The target is a DUF2513 domain-containing protein from Bacillaceae. Its binding site is built mostly from two loops and nearby strands, with a helix at one edge, and it mixes aromatic, aliphatic and charged side chains.

Target sequence: MKREMDLIKTILLYLEANARPDKWIRGLNVEGYTEDQVYYHIKLLTETRLIEGRDAGIDQYFMWYASTLTWEGHEFLESIRNEAVWNKIQEIVKDKGGSISMEVLKSLAIKVSESLFLS

The starting design is a 71-residue helical minibinder: MSKEFKKKFFKFVKKEYKKFKKKHGRPPNRKEMAKILVKFIRALPEAPSPEQLDFIKKMAKDPDLEKKINQ

The predicted pose of the binder on its target:
């Protein structure tokens, strides 16, 4: 299942606005994306420590629940909230044929944000 | 985790199990039982807590689940 950059940002923004301590979000619907795409991205964001998520799968049923942004997730979101940073990141990812890992993506967001602030 | 949650779980699963048997003339298999468990999760007013979810996952793998729901 393919990584969707706009879906990543949408999920992070949704959790920032809606997450509450000790609560899990299960009906996260994002227009234009399937339920499985959303679950897959929650899994990705959990594995890269940007959010607190939980595998809710039962047998063959693929499901992932999200709770809150981590500290790292908040910092990543602040970096990409700036449209100039986000556009630059997506440009770099496109130039690399979309082959940048999530760990590289996290580092890139920080570096691009720092570059723009120091200029 | 409360005894009330476990009672709700077994009551719901037993009801769905009996409904399946009546409709199909046989007990649900492993995958069909998993669908019943997912239906229970989706019927909850809130997402299950980590402890509640762990219990449901344990029951999904329990070879004696059918026996336990019929007690």
């Amino acid at each position: 299942m393919k990584r969707e950059m706009d879906l990543i940002k949408t999920i992070l923004l949704y959790l920032e606005a809606n997450a509450r301590p000790d609560k899990w979000i299960r009906g996260l619907n994002v227009e234009g994306y399937t339920e499985d795409q959303v679950y897959y991205h929650i899994k990705l964001l959990t594995e890269t420590r940007l959010i607190e998520g939980r595998d809710a799968g039962i047998d063959q049923y693929f499901m992932w629940y999200a709770s809150t942004l981590t500290w790292e997730g908040h910092e990543f979101l602040e970096s990409i909230r700036n449209e100039a940073v986000w556009n630059k990141i997506q440009e770099i990812v496109k130039d690399k044929g979309g082959s940048i890992s999530m760990e590289v993506l996290k580092s890139l967001a920080i570096k691009v944000s720092e570059s723009l602030f120091l200029s | 985790m409360s005894k009330e949650f476990k009672k709700k779980f077994f009551k719901f699963v037993k009801k769905e199990y009996k409904k399946f048997k009546k409709k199909h003339g046989r007990p649900p298999n492993r995958k069909e039982m998993a669908k019943i468990l997912v239906k229970f999760i989706r019927a909850l007013p809130e997402a299950p807590s980590p402890e509640q979810l762990d219990f449901i996952k344990k029951m999904a793998k329990d070879p004696d689940l059918e026996k336990k729901i019929n007690q």

The binder's second helix lies against target I58, D59, Q60, Y61 and M63. The loop that follows runs past target K23, W24, R26 and Y65, and the third helix meets target R54, D55 and A56. Each variant is built on, and compared with, the best design so far, called the parent sequence. All structures and binding effects here are computed, and none has been measured.

## Variant 1: R30H/E46Q/P50L

Computed against the parent sequence, R30H/E46Q/P50L is negative for binding. In the second helix, H30 offers target D59 a hydrogen bond where arginine made a salt bridge. In the binder's loop, Q46 gives up the salt bridge to target K23, and at the start of the third helix L50 keeps target R54 but loses W24. Weaker charge pairing is a plausible cause, though the substitutions cannot be judged separately.

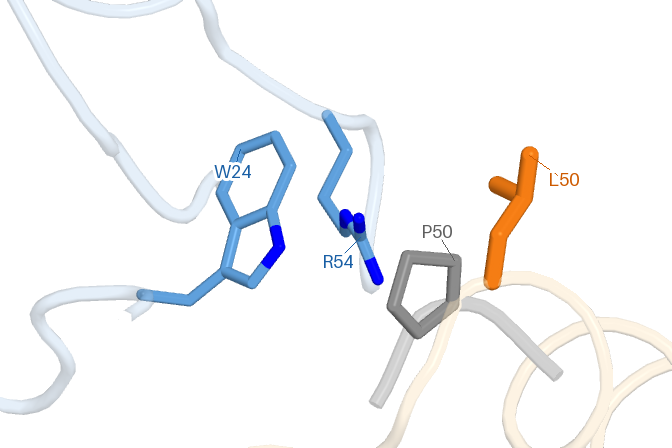
P50L beside target W24 and R54, with the old side chain in gray, the new one in orange and target residues in blue. Only one of the repeated predictions is pictured each time, with dashes for its possible hydrogen bonds; some don't hold up in repeat predictions, and the text doesn't count them.

## Variant 2: K31Y/E46K/P50N

When you put K31Y/E46K/P50N into the binder, predicted affinity falls. Y31, in the second helix, rests against target D59 and Q60 but lacks the earlier backbone hydrogen bond to Q60. N50 hydrogen-bonds to target R54 and leaves W24. E46K puts a positive charge where a negative one paired with target K23, which may well contribute to the decline.

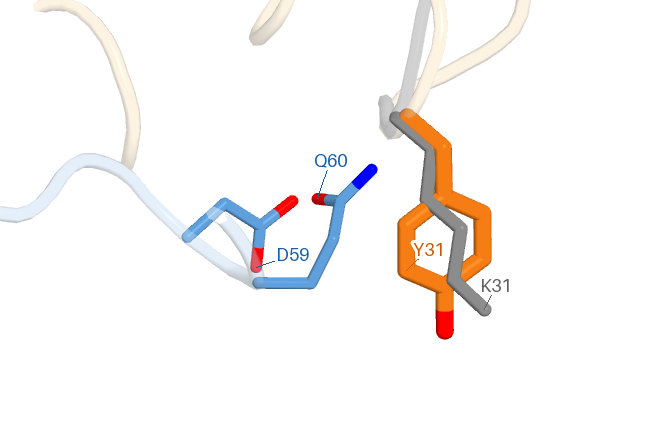
K31Y with target D59 and Q60.

## Variant 3: R30P/R42Y/P48S

Against the parent sequence, the R30P/R42Y/P48S variant loses on predicted affinity. Y42, late in the second helix, replaces a salt bridge to target E35 with hydrogen bonds to E35 and Y39 and contact with M63. P30 cannot form the salt bridge to target D59, and S48 in the loop only grazes target Y65, where proline sat snugly. Proline also lacks a backbone NH and could unsettle the helix at position 30.

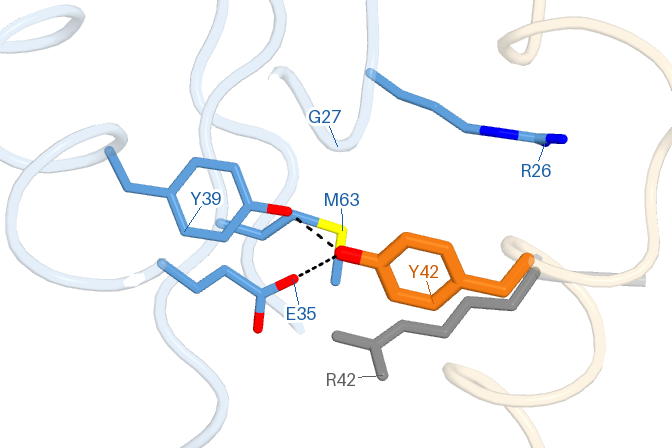
R42Y among target R26, E35, Y39 and M63.

## Variant 4: I41M

As a result of I41M, modelled affinity is gained. This second-helix position keeps its backbone hydrogen bond to target R26 and its contact with I58, and now reaches Y65 too. Methionine is longer and more flexible than isoleucine, so it probably fills this hydrophobic patch better. Binder K57 also picks up a hydrogen bond to the backbone of target G57. I41M joins the parent sequence.

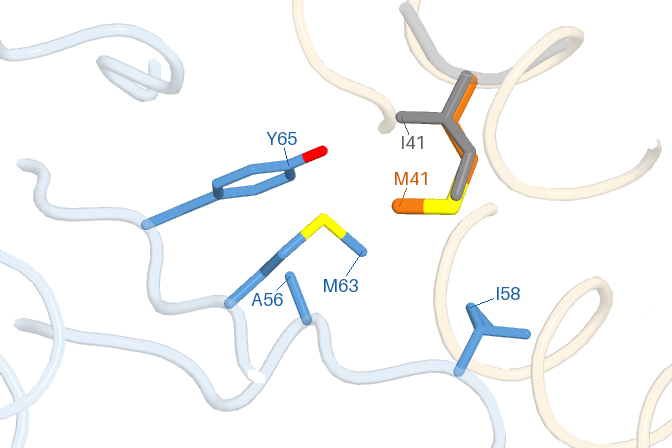
I41M with target A56, I58, M63 and Y65.

## Variant 5: A47Q

Under A47Q, predicted binding is far worse. The alanine in the binder's loop nestles among target W24, R26 and Y65. Glutamine stays against W24 and hydrogen-bonds to its backbone, but loses R26 and Y65, while binder E46 drops its backbone bond to R26. The space seems to suit a methyl group, with a longer side chain pushing the loop out of position.

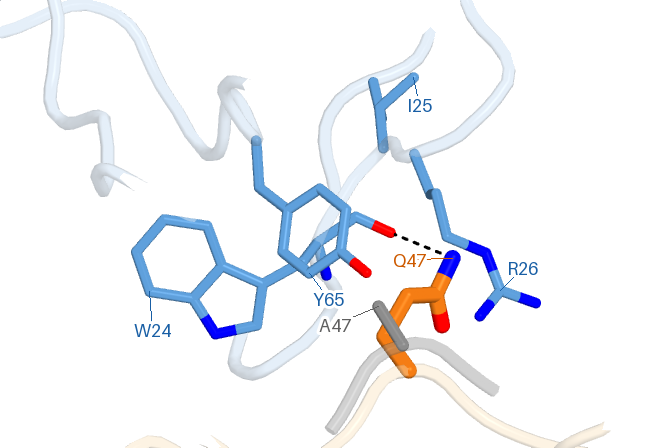
A47Q with target W24, I25, R26 and Y65.

## Variant 6: P50E

With P50E in place, the target is predicted to be engaged about as well as by the parent sequence. Glutamate gains a salt bridge and a backbone hydrogen bond with target R54 but gives up proline's contact with target W24. The gain and loss may cancel, and the parent sequence keeps its proline.

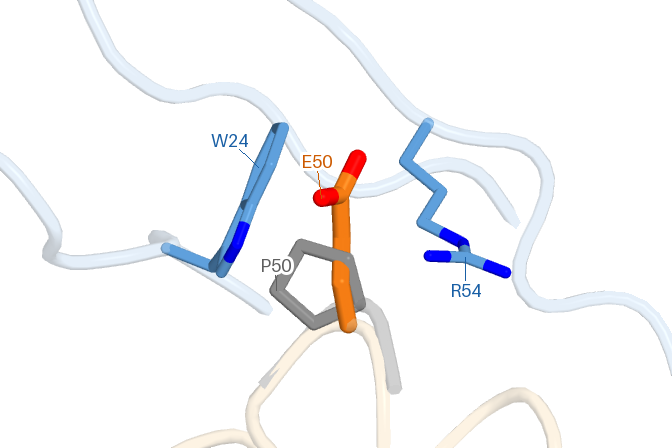
P50E beside target W24 and R54.

## Variant 7: K31L/A47E/K57H

Compared with the parent sequence, K31L/A47E/K57H computes as strongly negative for binding. E47 contacts target W24, I25 and R26 but leaves Y65. In the third helix, H57 loses lysine's salt bridge and hydrogen bond with target D55, and L31 lacks the backbone bond to target Q60. The result echoes A47Q, making crowding at position 47 a reasonable suspect, though the lost charge pair could matter too.

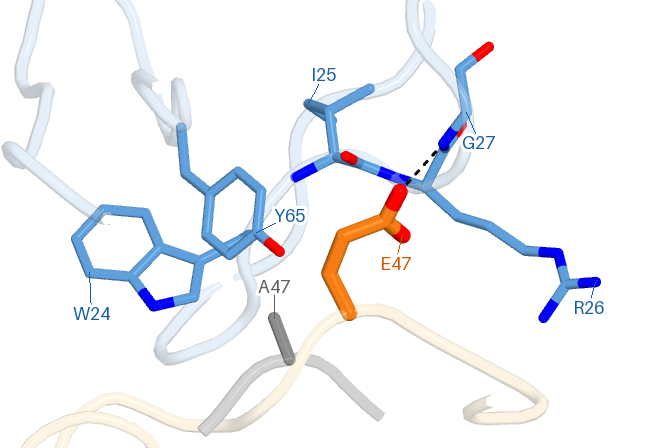
A47E among target W24, I25, R26 and Y65.

## Variant 8: A60G

When you put A60G into the binder, computed affinity falls. This third-helix alanine only brushes target I58, and glycine likewise only skims I58 and D59. The clearer changes are elsewhere: binder K31 lets go of target Q60 and binder A34 of target D59, while binder R42 and P45 gain hydrogen bonds to target Y61 and R26, respectively. Removing the methyl group may shift how the helices sit, unfavorably in this sequence.

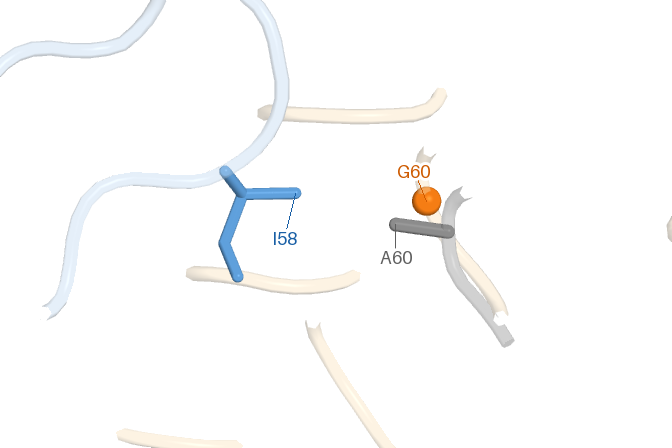
A60G near target I58.

## Variant 9: K31Y/R42F/P50E

Against the parent sequence, K31Y/R42F/P50E loses on modelled affinity. Y31 touches target Q60 without the backbone hydrogen bond. F42 settles against target M63, which arginine only grazes in this parent sequence. E50 hardly reaches target R54 here, so proline's contacts with W24 and R54 go with no salt bridge in return. No single substitution can be blamed.

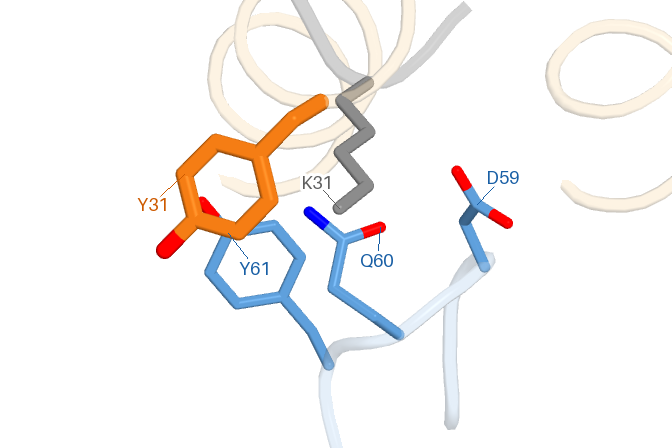
K31Y with target D59, Q60 and Y61.

## Variant 10: R30K/E46D/D62E

As a result of R30K/E46D/D62E, predicted affinity is lost. Every charge is preserved, yet K30 no longer forms the salt bridge to target D59, and D46 keeps its backbone bond to target R26 but misses K23. Binder loop position 62 has no lasting target contact with either residue. The likely lesson is that salt bridges need reach and geometry as well as charge: aspartate is shorter than glutamate, and lysine lacks arginine's broad guanidinium group.

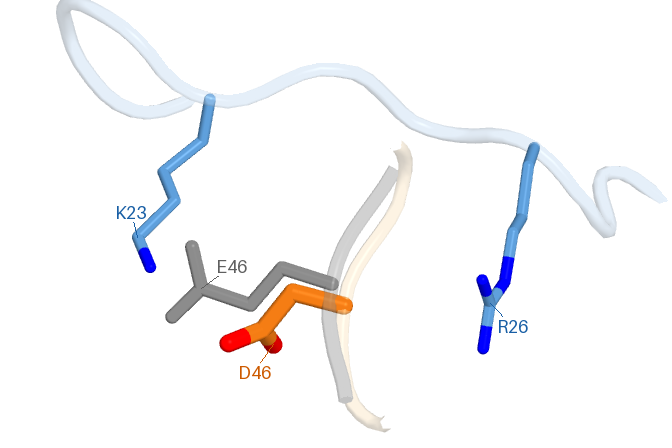
E46D with target K23 and R26.

## Variant 11: P48E

Under P48E, computed binding is essentially unaffected. Glutamate lies against target Y65 as proline does and adds a hydrogen bond to it, but binder M41 loses contact with that same tyrosine. This looks like an even exchange, and the substitution is not kept.

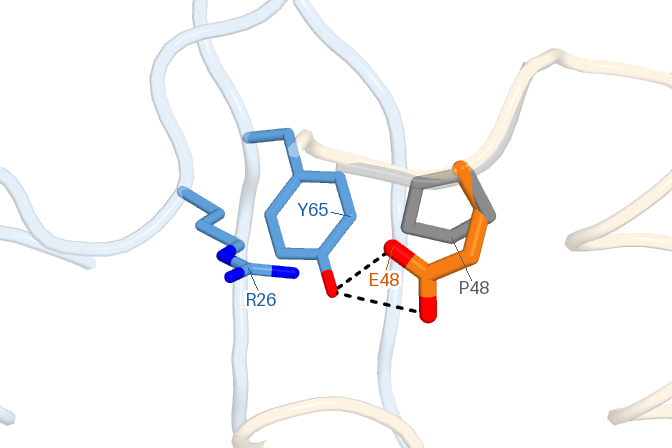
P48E with target R26 and Y65.

## Variant 12: K3E/K31Y/A60G

With K3E/K31Y/A60G in place, the target is predicted to be engaged better than by the parent sequence. Y31 trades the backbone bond to target Q60 for contact spanning Q60 and Y61. G60 stays at the fringe of target I58 and D59, and position 3, in the first helix, remains off the interface. Binder A34 moves from target D59 and Y61 to I58, and the hydrogen bonds from binder R42 and P45 seen in variant 8 return.

A60G alone was unfavorable, as were both earlier combinations containing K31Y, so the gain may depend on their pairing or on an indirect effect of K3E. All three enter the parent sequence.

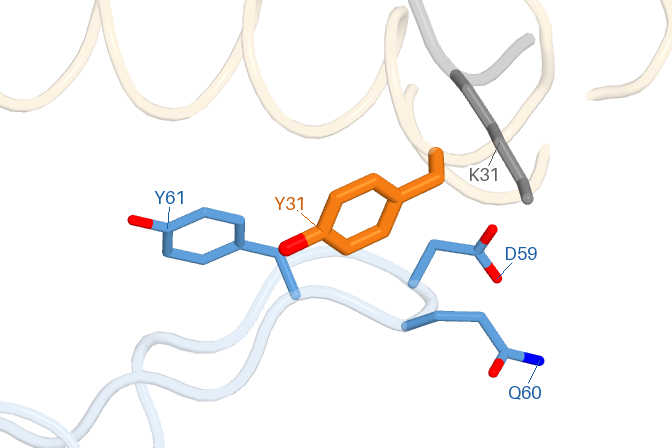
K31Y alongside target D59, Q60 and Y61.

## Variant 13: R42F

Computed against the parent sequence, R42F is about flat for binding. Arginine's salt bridge to target E35 and hydrogen bond to Y61 give way to a ring lying against target R26, G27 and M63. Nonpolar contact appears to make up for the polar bonds here. R42 stays.

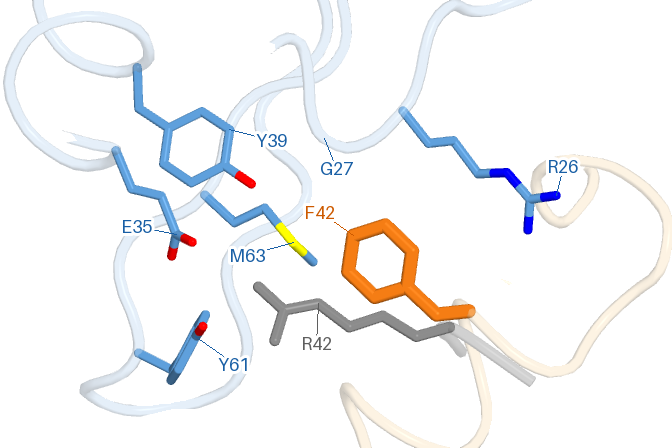
R42F among target R26, G27, E35, Y61 and M63.

## Variant 14: K18E

When you put K18E into the binder, predicted affinity roughly holds. Neither residue at this first-helix position makes lasting contact with the target, which probably explains why reversing the charge matters so little. The parent sequence is unchanged.

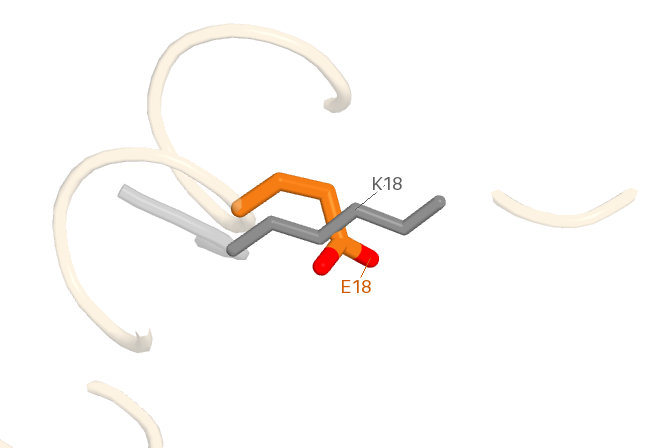
K18E, with no target residue near enough to be drawn.

## Variant 15: K35L/A47Q/S49Y

Against the parent sequence, K35L/A47Q/S49Y loses heavily on computed affinity. L35, in the second helix, keeps lysine's contact with target Y61, while Y49 in the loop loses serine's faint touch on target R54. Q47 hydrogen-bonds to the backbone of target W24 and I25 but again abandons Y65. Binder I56 and K57 also slip off target I58 and A56, respectively. Since A47Q alone caused a large predicted drop, it is the likeliest cause.

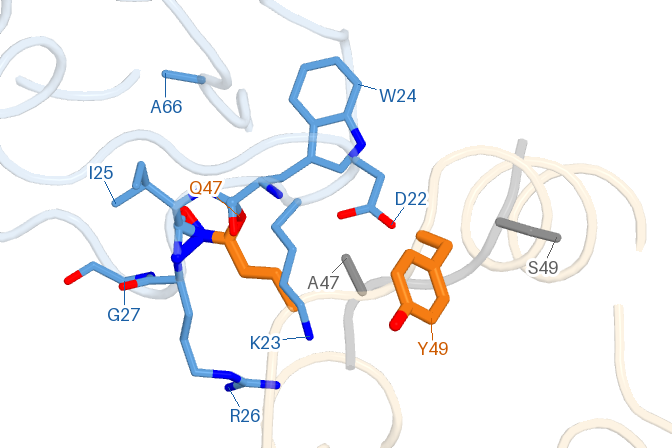
A47Q and S49Y near target K23, W24, I25 and R26.

## Variant 16: Y31L/P50E/D54A

As a result of Y31L/P50E/D54A, predicted affinity is gained. L31 keeps contact with target Q60 and Y61 and restores the backbone hydrogen bond to Q60, which binder R30 now touches too. E50 lies along target R54, which proline only brushes in this parent sequence. Binder position 54, in the third helix, has no lasting contact before or after. Leucine may fit the target loop better, and removing D54 may ease repulsion with E50 a helical turn away, but neither effect is isolated. All three substitutions are carried forward.

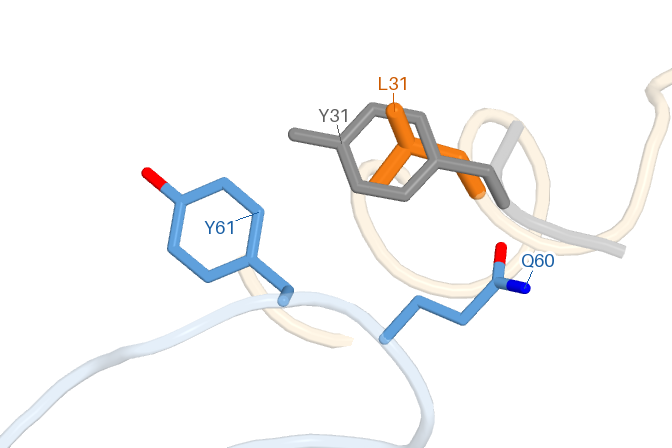
Y31L with target Q60 and Y61.

## Variant 17: L37F

Under L37F, modelled binding is about the same. Leucine and phenylalanine both lean on target I58 from the second helix, and the larger ring finds no new partner. The parent sequence keeps L37.

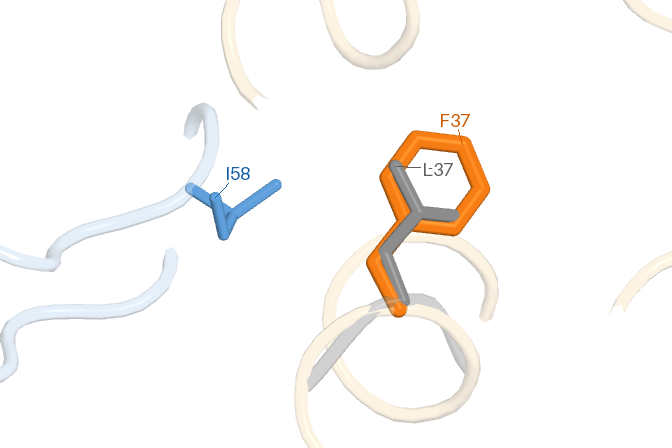
L37F beside target I58.

## What the predictions favor

The best design is variant 16, which carries K3E/K31L/I41M/P50E/D54A/A60G relative to the start. It is predicted to bind far better than the starting design, with a confidently modelled interface.

Final sequence: MSEEFKKKFFKFVKKEYKKFKKKHGRPPNRLEMAKILVKFMRALPEAPSEEQLAFIKKMGKDPDLEKKINQ

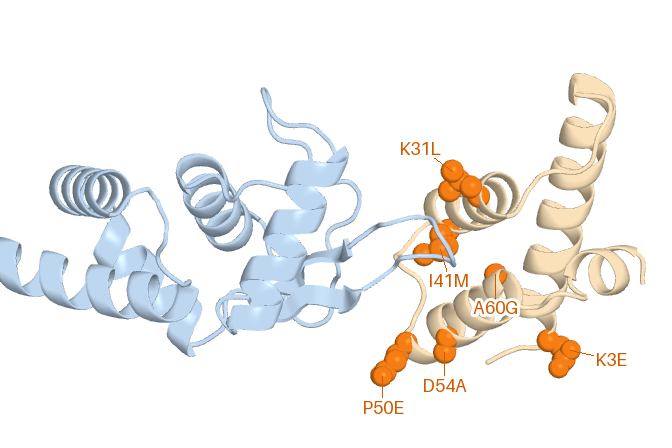
The final complex, with the target in pale blue, the binder in pale orange and side chains that differ from the start as orange spheres.

The predictions favor a hydrophobic helix face over target I58, Y61 and M63, supplied by binder A34, L37, V38 and M41. Methionine at 41 is the only substitution that improves predicted binding when tried alone, whereas extra bulk at 37 adds nothing evident. Leucine at 31 suits target Q60 and Y61 in the final setting, though it was tried only in combinations.

In the binder's loop, they favor keeping position 47 small. Alanine fits among target W24, R26 and Y65 while the surrounding backbone hydrogen-bonds to R26, and every variant with glutamine or glutamate there fares far worse.

Around this core, they favor long, charged side chains: binder R30 for target D59, binder E46 for target K23, and binder K57 for target D55. Every variant that replaces one of these loses predicted affinity, even with the charge conserved, although each also carries other substitutions. There is more freedom at binder position 42, which accepts arginine or phenylalanine, and at 48 and 50, which accept proline or glutamate. Glycine at 60 appears only in a favorable design when other substitutions accompany it. Above all, the predictions argue against crowding position 47 and against shortening, neutralizing or reversing the charged side chains at 30, 46 and 57.